Mutating a nanobody against a streptococcal oxidoreductase

The target was an NAD-binding domain protein, an oxidoreductase from Streptococcus, possibly represented here by a single domain. Its binding site combined helical surfaces, loops and parts of strands.

Target sequence: MLKLGTIGTGDIVHQFVKAAHSTKDYQLTAVYSRTIHAAQAFASYYENVDCYTDMANFLTNDIDIVYIASPNSLHFPQAKAAILASKHVIVEKPAVSRPEEWAELVTLAQEQHVYIFEAARNYHEQSFDVISDFLKNKRILGAHFTYAKYSSKMPALLAGQEPNVFSAKFSGGALMDLGIYPVYAAIRLFGAPENAYYTAQQLPNTVDLNGVGSLIYPEFQMTIQTGKISIVFSLLKFIQQTVH

Starting nanobody: QVQLQESGGGLVQAGGSLRLSCAASGNILSRRIVGWYRQAPGKERELVASIRENGNTYYADSVKGRFTISRDNAKNTVYLQMNSLKPEDTAVYYCAAIRIAARGRKLSREERKGYWGQGTQVTVSS

Here is the predicted structure of the unmutated complex.
């Protein structure tokens, strides 16, 4: 079980911790806030959570992964500090203020043998309702939906093991694990496509690592992208034209 | 009981040198990143330099080219050579042994512990 530390004490952090606990793969053990009162108030909702107001102590403690939901300007320096302390990082969008900052974090994470992910809020029902309302007076000329993340089982795979998520025996692979989300989004917004195609980078056992799909509709095409070796979380893009 | 012991701090004139040592008990440096942190008066503690078991190093921009971190596994000790010292380097320096992220095998209780030294004062006079 991975030990989770959090930076920030707002409601989004509670939502993240609730989701993480539901997986049974993560346990919250530490919280950081600039004020001890805010950290203690947050920690009071959980058992056996240590409170920190010193970032160095927080990052050098017995945690494996850090969730960062601080103000946007602090995302980059806090993510960098966490990577340098050998912590996996999940950082709330926007992960950085400038594209070169993201490139720096990714390079540093590779050098430090840790993972970094940008978290995206995915309010499944609310997100689709908002998108539907936005599209109401638009003609769709194309779309590109992405859902990809670096698999927590990637270290085991690189060591020559076959974790369930990378095993054909257990229906593993990027499409089955992650790719169903952009497919469901497309079906909800546009209905069933006339045709669909999928191509992927595969392991020798034919399990997909990354993939791109095409969904064919009567008047447009769209793509989906999914993967377990990509650092892009969730992205919905539309090519559209305002209808008169 | 002390698990990390810093030494080598003191008063030095600007442009001078000091060598800090961090001596460890037992095998607590195994599978850990060793970092030197510093805290100046009124400032937050910051990472200055770190070294992994495989020898990979990191340096903060403020000390690149002046400070060198090294590791002697036979003596179970990590060193910070500080050259061309500036008054801005004045701080309490702390050694820390940071647990690396898990790699699929269960870590023992001792393997999961992180350690901090007590700190050593470095004062650079102008």
């Amino acid at each position: 079980m991975l030990k989770l530390g959090t930076i920030g004490t707002g409601d989004i952090v509670h939502q993240f911790v609730k989701a993480a606990h539901s997986t049974k793969d993560y346990q919250l053990t530490a919280v950081y806030s600039r004020t001890i009162h805010a950290a203690q108030a947050f920690a009071s909702y959980y058992e056996n959570v240590d409170c920190y107001t010193d970032m160095a102590n927080f990052l050098t403690n017995d945690i494996d992964i850090v969730y960062i939901a601080s103000p946007n300007s602090l995302h980059f320096p806090q993510a960098k500090a966490a990577i340098l302390a050998s912590k996996h990082v999940i950082v709330e969008k926007p992960a950085v203020s400038r594209p070169e900052e993201w490139a720096e974090l990714v390079t540093l994470a590779q050098e430090q043998h840790v993972y970094i992910f940008e978290a995206a809020r995915n309010y499944h029902e609310q997100s689709f309702d908002v998108i539907s309302d936005f599209l109401k007076n638009k003609r769709i000329l194309g779309a590109h939906f992405t859902y990809a993340k670096y698999s927590s089982k990637m270290p085991a795979l690189l060591a020559g093991q076959e974790p369930n998520v990378f095993s054909a025996k257990f229906s593993g692979g990027a499409l089955m694990d992650l790719g169903i989300y952009p497919v469901y989004a497309a079906i909800r917004l546009f209905g069933a496509p006339e045709n669909a195609y999928y191509t992927a980078q595969q392991l020798p056992n034919t399990v997909d690592l990354n993939g791109v799909g095409s969904l064919i509709y009567p008047e447009f095409q769209m793509t989906i992208q999914t993967g377990k070796i990509s650092i892009v979380f969730s992205l919905l893009k539309f090519i559209q034209q305002t209808v008169h | 009981q002390v698990q990390l012991q810093e030494s080598g701090g003191g008063l030095v004139q600007a442009g001078g040198s000091l060598r800090l040592s961090c001596a460890a008990s037992g095998n607590i440096l195994s599978r850990r990143i060793v970092g030197w942190y510093r805290q100046a008066p009124g400032k937050e503690r910051e990472l200055v330099a770190s070294i992994r078991e495989n020898g990979n190093t990191y340096y903060a921009d403020s000390v690149k080219g002046r400070f060198t971190i090294s590791r002697d596994n036979a003596k179970n000790t990590v060193y910070l050579q500080m050259n061309s010292l500036k008054p801005e380097d004045t701080a309490v320096y702390y050694c820390a042994a940071i647990r690396i992220a898990a790699r699929g095998r269960k870590l023992s209780r001792e393997e999961r512990k992180g350690y901090w030294g007590q700190g050593t004062q470095v004062t650079v006079s102008s």

Residues are numbered sequentially along each chain, without an antibody numbering scheme, and all mutations were in the nanobody. Nothing was measured: every structure and outcome came from computational prediction. Each mutant was compared with the template, the best design up to that point.

The first mutant, A102F, replaced a CDR3 alanine that grazed target D64 and H88. It was far inferior by the score. No reliable binding pose was predicted, perhaps because the ring needed more room than the site offered.

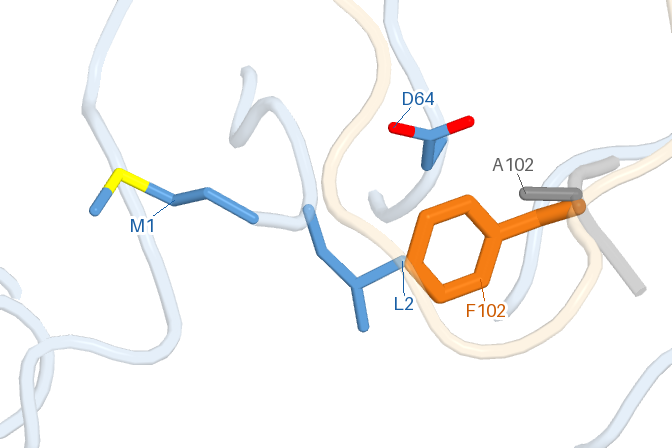
A102F overlaid on the template pose near target M1, L2 and D64, with the old side chain gray, the new one orange and target residues blue. The close-ups each come from a single predicted structure, whose polar contacts are dashed; the text follows the consensus of the predictions, so the two can differ.

I33M and R99Q were made together. In CDR1, I33 lay against target S86; in CDR3, R99 formed salt bridges with target D62 and D64 and a hydrogen bond to the I63 backbone, despite the like charge of nearby K87. The score rated this mutant inferior. M33 rested on target A85, while Q99 only skimmed its surroundings. Lost charge pairing was a plausible cause, although neither mutation was tested alone.

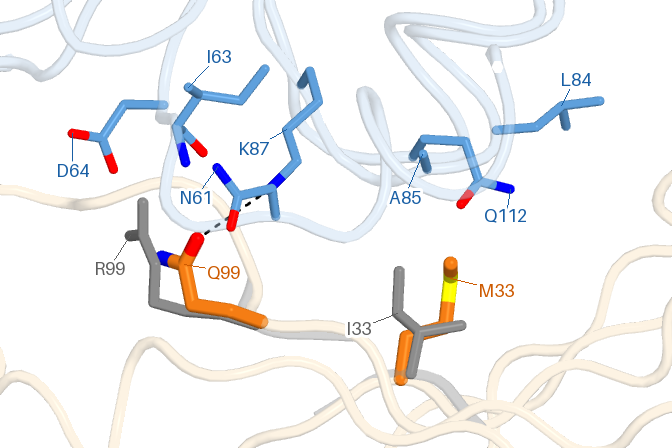
R99Q and I33M with target N61, I63, D64, L84, A85, K87 and Q112.

Next, I33T removed the isoleucine beside target S86, and R103K replaced a CDR3 arginine resting on target H113. By the score, the pair was far inferior. K103 still met H113, but T33 made only glancing contacts and the nanobody shifted. Despite new contacts elsewhere, its R52 lost hydrogen bonding to target Q112 and its I98 left target T60, which may explain the decline.

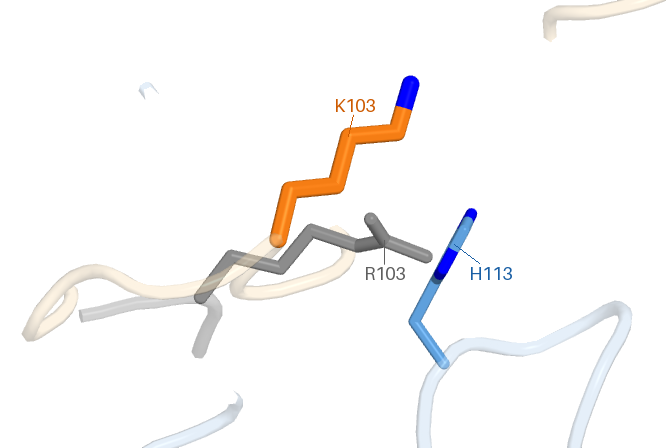
R103K beside target H113, with the old binder overlaid on the new pose.

R103Y exchanged the same arginine on target H113 for tyrosine. This mutant proved far inferior by the score and had no dependable pose. A rigid ring may have fitted poorly where a flexible, charged chain had lain.

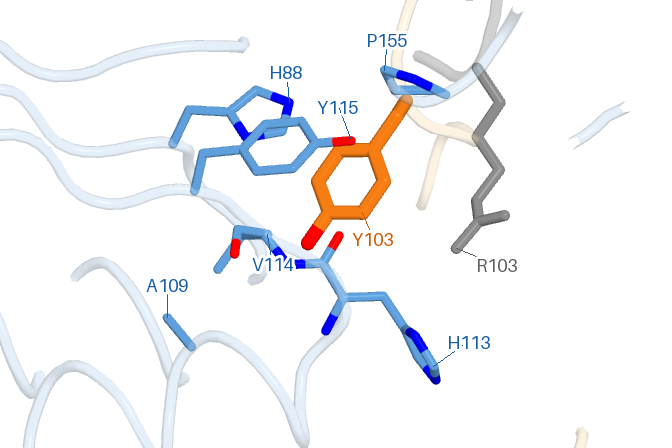
R103Y overlaid on the template pose among target H88, A109, H113, V114, Y115 and P155.

In CDR2, Y58D replaced a tyrosine that leaned on target L84. The result was far inferior by the score, with no convincing complex predicted. Short, charged aspartate probably could not cover the hydrophobic leucine as the ring had.

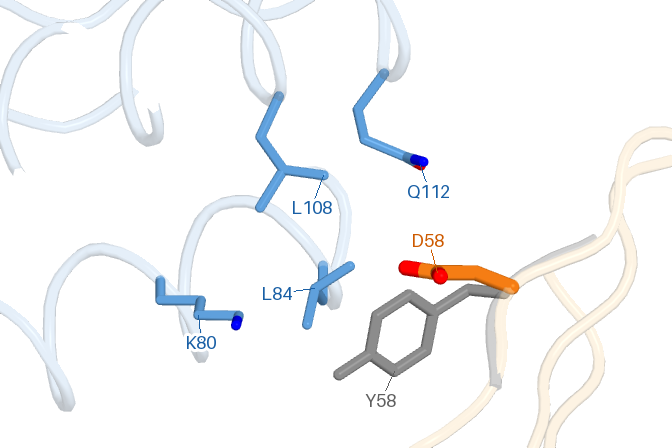
Y58D overlaid on the template pose near target K80, L84, L108 and Q112.

R112K altered a CDR3 arginine that lay against target K3 and D62 and formed salt bridges with D62 and D64. The score placed it far below the template. Lysine still touched D62 and stayed near the like charge of K3, but the salt bridges vanished, the pose moved, and contacts with target S86 and H88 were lost. Positive charge alone seemed insufficient: arginine's longer reach and broad guanidinium group probably mattered.

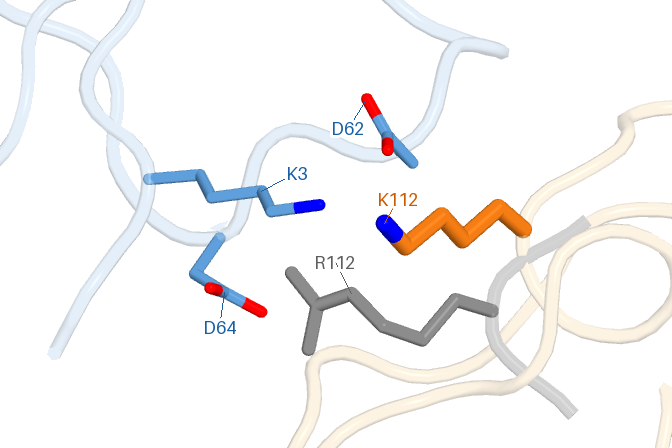
R112K with target K3, D62 and D64.

Y58R, at the tyrosine on target L84, was combined with A101T in CDR3, where alanine touched target H88 and hydrogen-bonded through its backbone to S86. This combination was far inferior by the score. Without a trustworthy pose, the cause remained uncertain; either loss of the ring or crowding by branched threonine could have contributed.

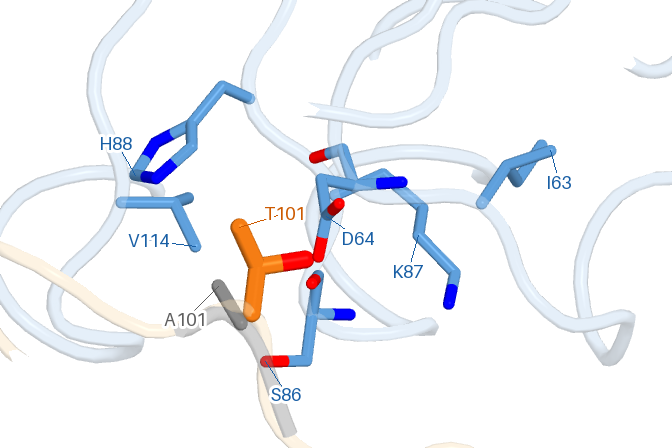
A101T overlaid on the template pose among target I63, D64, S86, K87, H88 and V114.

Another mutant joined R52F with A102G. R52, in CDR2, lay against target Q112 and hydrogen-bonded to its side chain and backbone, while A102 brushed target D64 and H88. The mutant scored as inferior. F52 kept the packing, G102 gained a backbone hydrogen bond to D64, and nanobody R112 no longer packed against target K3. Phenylalanine's inability to hydrogen-bond may have outweighed the gain, though the mutations were not separated.

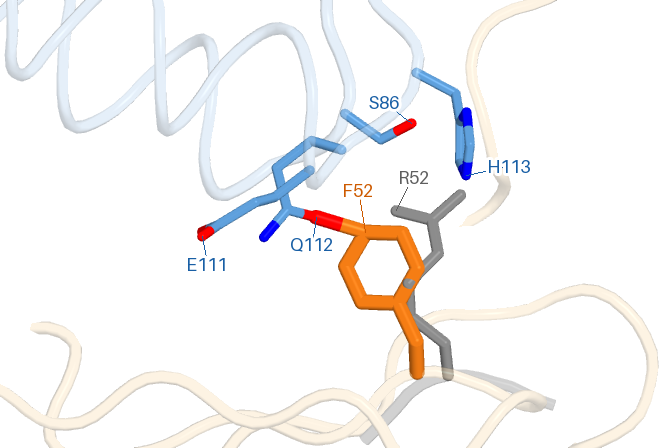
R52F with target S86, E111, Q112 and H113.

I100N changed a CDR3 isoleucine that scarcely reached target S86. It was superior by the score and became the template. Asparagine touched S86 just as lightly, and nanobody A101 lost its packing on target H88, so the contacts did not explain the gain. A polar side chain may simply have suited this little-engaged position.

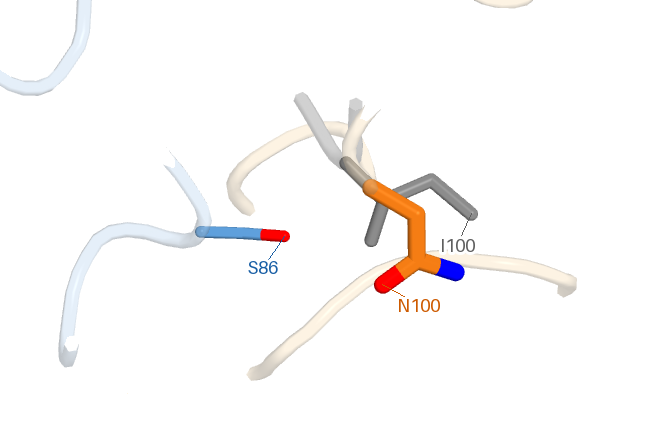
I100N beside target S86.

On this template, R52T shortened the arginine that hydrogen-bonded to target Q112. The score judged it far inferior. Threonine hardly reached Q112, and added contacts from nanobody N100 and A101 to target S86 and H88 did not compensate. Together with the phenylalanine mutant, this suggested that position 52 needed both length and hydrogen-bond donors.

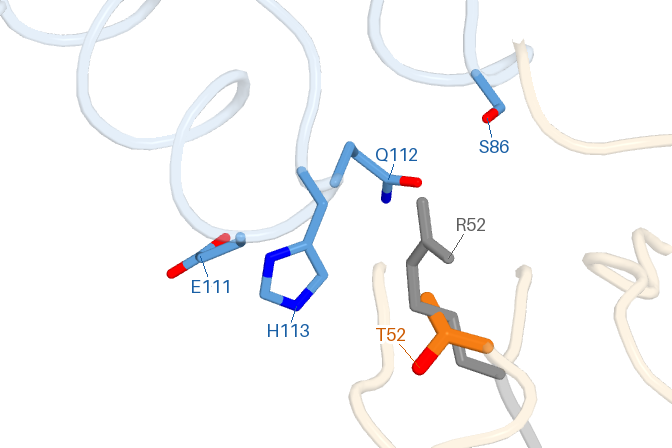
R52T with target S86, E111, Q112 and H113.

I98N and R99V altered adjacent CDR3 residues, the isoleucine on target T60 and the arginine paired with target D62 and D64. The double mutant was far inferior by the score and yielded no credible pose. Hydrophobic packing and charge pairing were presumably both lost, in unknown shares of the damage.

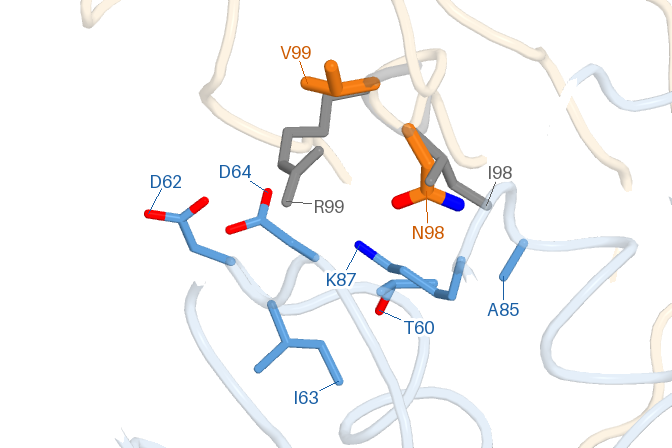
R99V and I98N overlaid on the template pose near target T60, D62, I63, D64, A85 and K87.

N54D in CDR2 and R109P in CDR3 replaced residues with no persistent target contact. Superior by the score, this mutant became the template. The new aspartate just brushed target H113, and the proline made no lasting contact. Proline might have stiffened the loop, but the contacts offered little explanation, and neither mutation could be credited alone.

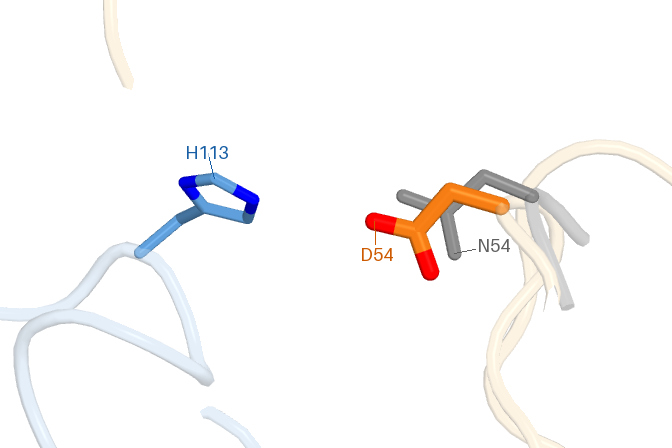
N54D beside target H113.

A102F was then tried on the updated template, where the alanine had no stable target contact. It was again far inferior by the score, with no reliable pose. Even a position making little contact apparently could not accept a bulky ring.

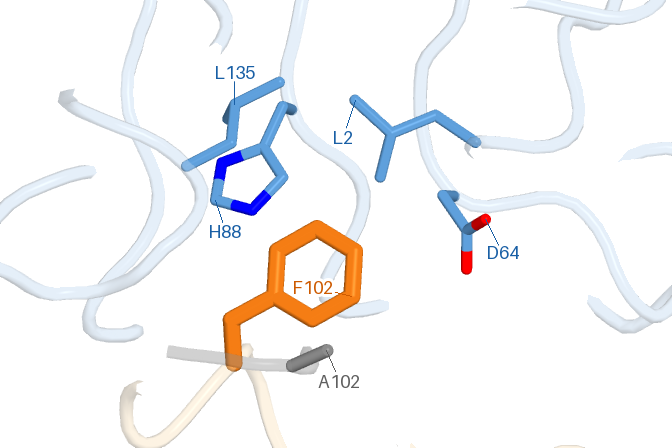
A102F with target L2, D64, H88 and L135.

N56G removed a CDR2 asparagine side chain that grazed target E111. The score found it superior, and it was kept. Glycine made no steady contact, but nanobody R52 now packed against E111, while nanobody R103 lost a hydrogen bond to target H113. The smaller residue may have let R52 settle closer.

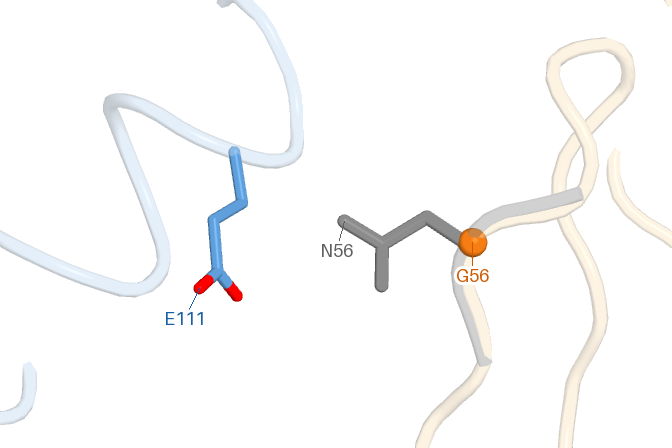
N56G beside target E111.

The best design carried N54D, N56G, I100N and R109P. It was far superior to the start by the score, and its interface was predicted with confidence.

Final nanobody: QVQLQESGGGLVQAGGSLRLSCAASGNILSRRIVGWYRQAPGKERELVASIREDGGTYYADSVKGRFTISRDNAKNTVYLQMNSLKPEDTAVYYCAAIRNAARGRKLSPEERKGYWGQGTQVTVSS

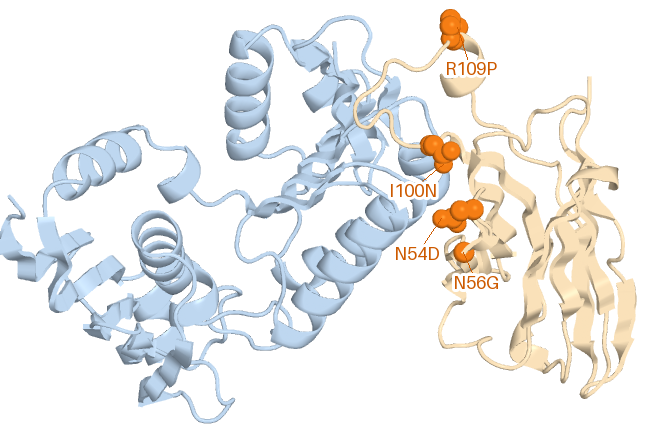
The final complex, with the target pale blue, the nanobody pale orange and side chains differing from the start as orange spheres.

The predictions favored long arginine side chains in the nanobody: R99 and R112 for target D62 and D64, R52 for the E111 backbone and Q112, and R103 for H113 and Y115. They also favored keeping aromatic Y58 over target K80 and L84, hydrophobic I98 on T60 and A85, and a small residue at 101 with its backbone bonded to S86. The evidence for 98, 99 and 101 came only from paired mutations. In the unmutated framework, Y37, R45, L47 and W116 covered target A56, T60 and L84, with R45 also pairing with target D54.

Changes to avoid, by these predictions, were a bulky ring at 102 or 103, a charged residue at 58, a short side chain at 52, and even lysine at 112. The gains came instead from positions that had made little or no contact, leaving the main anchors in place.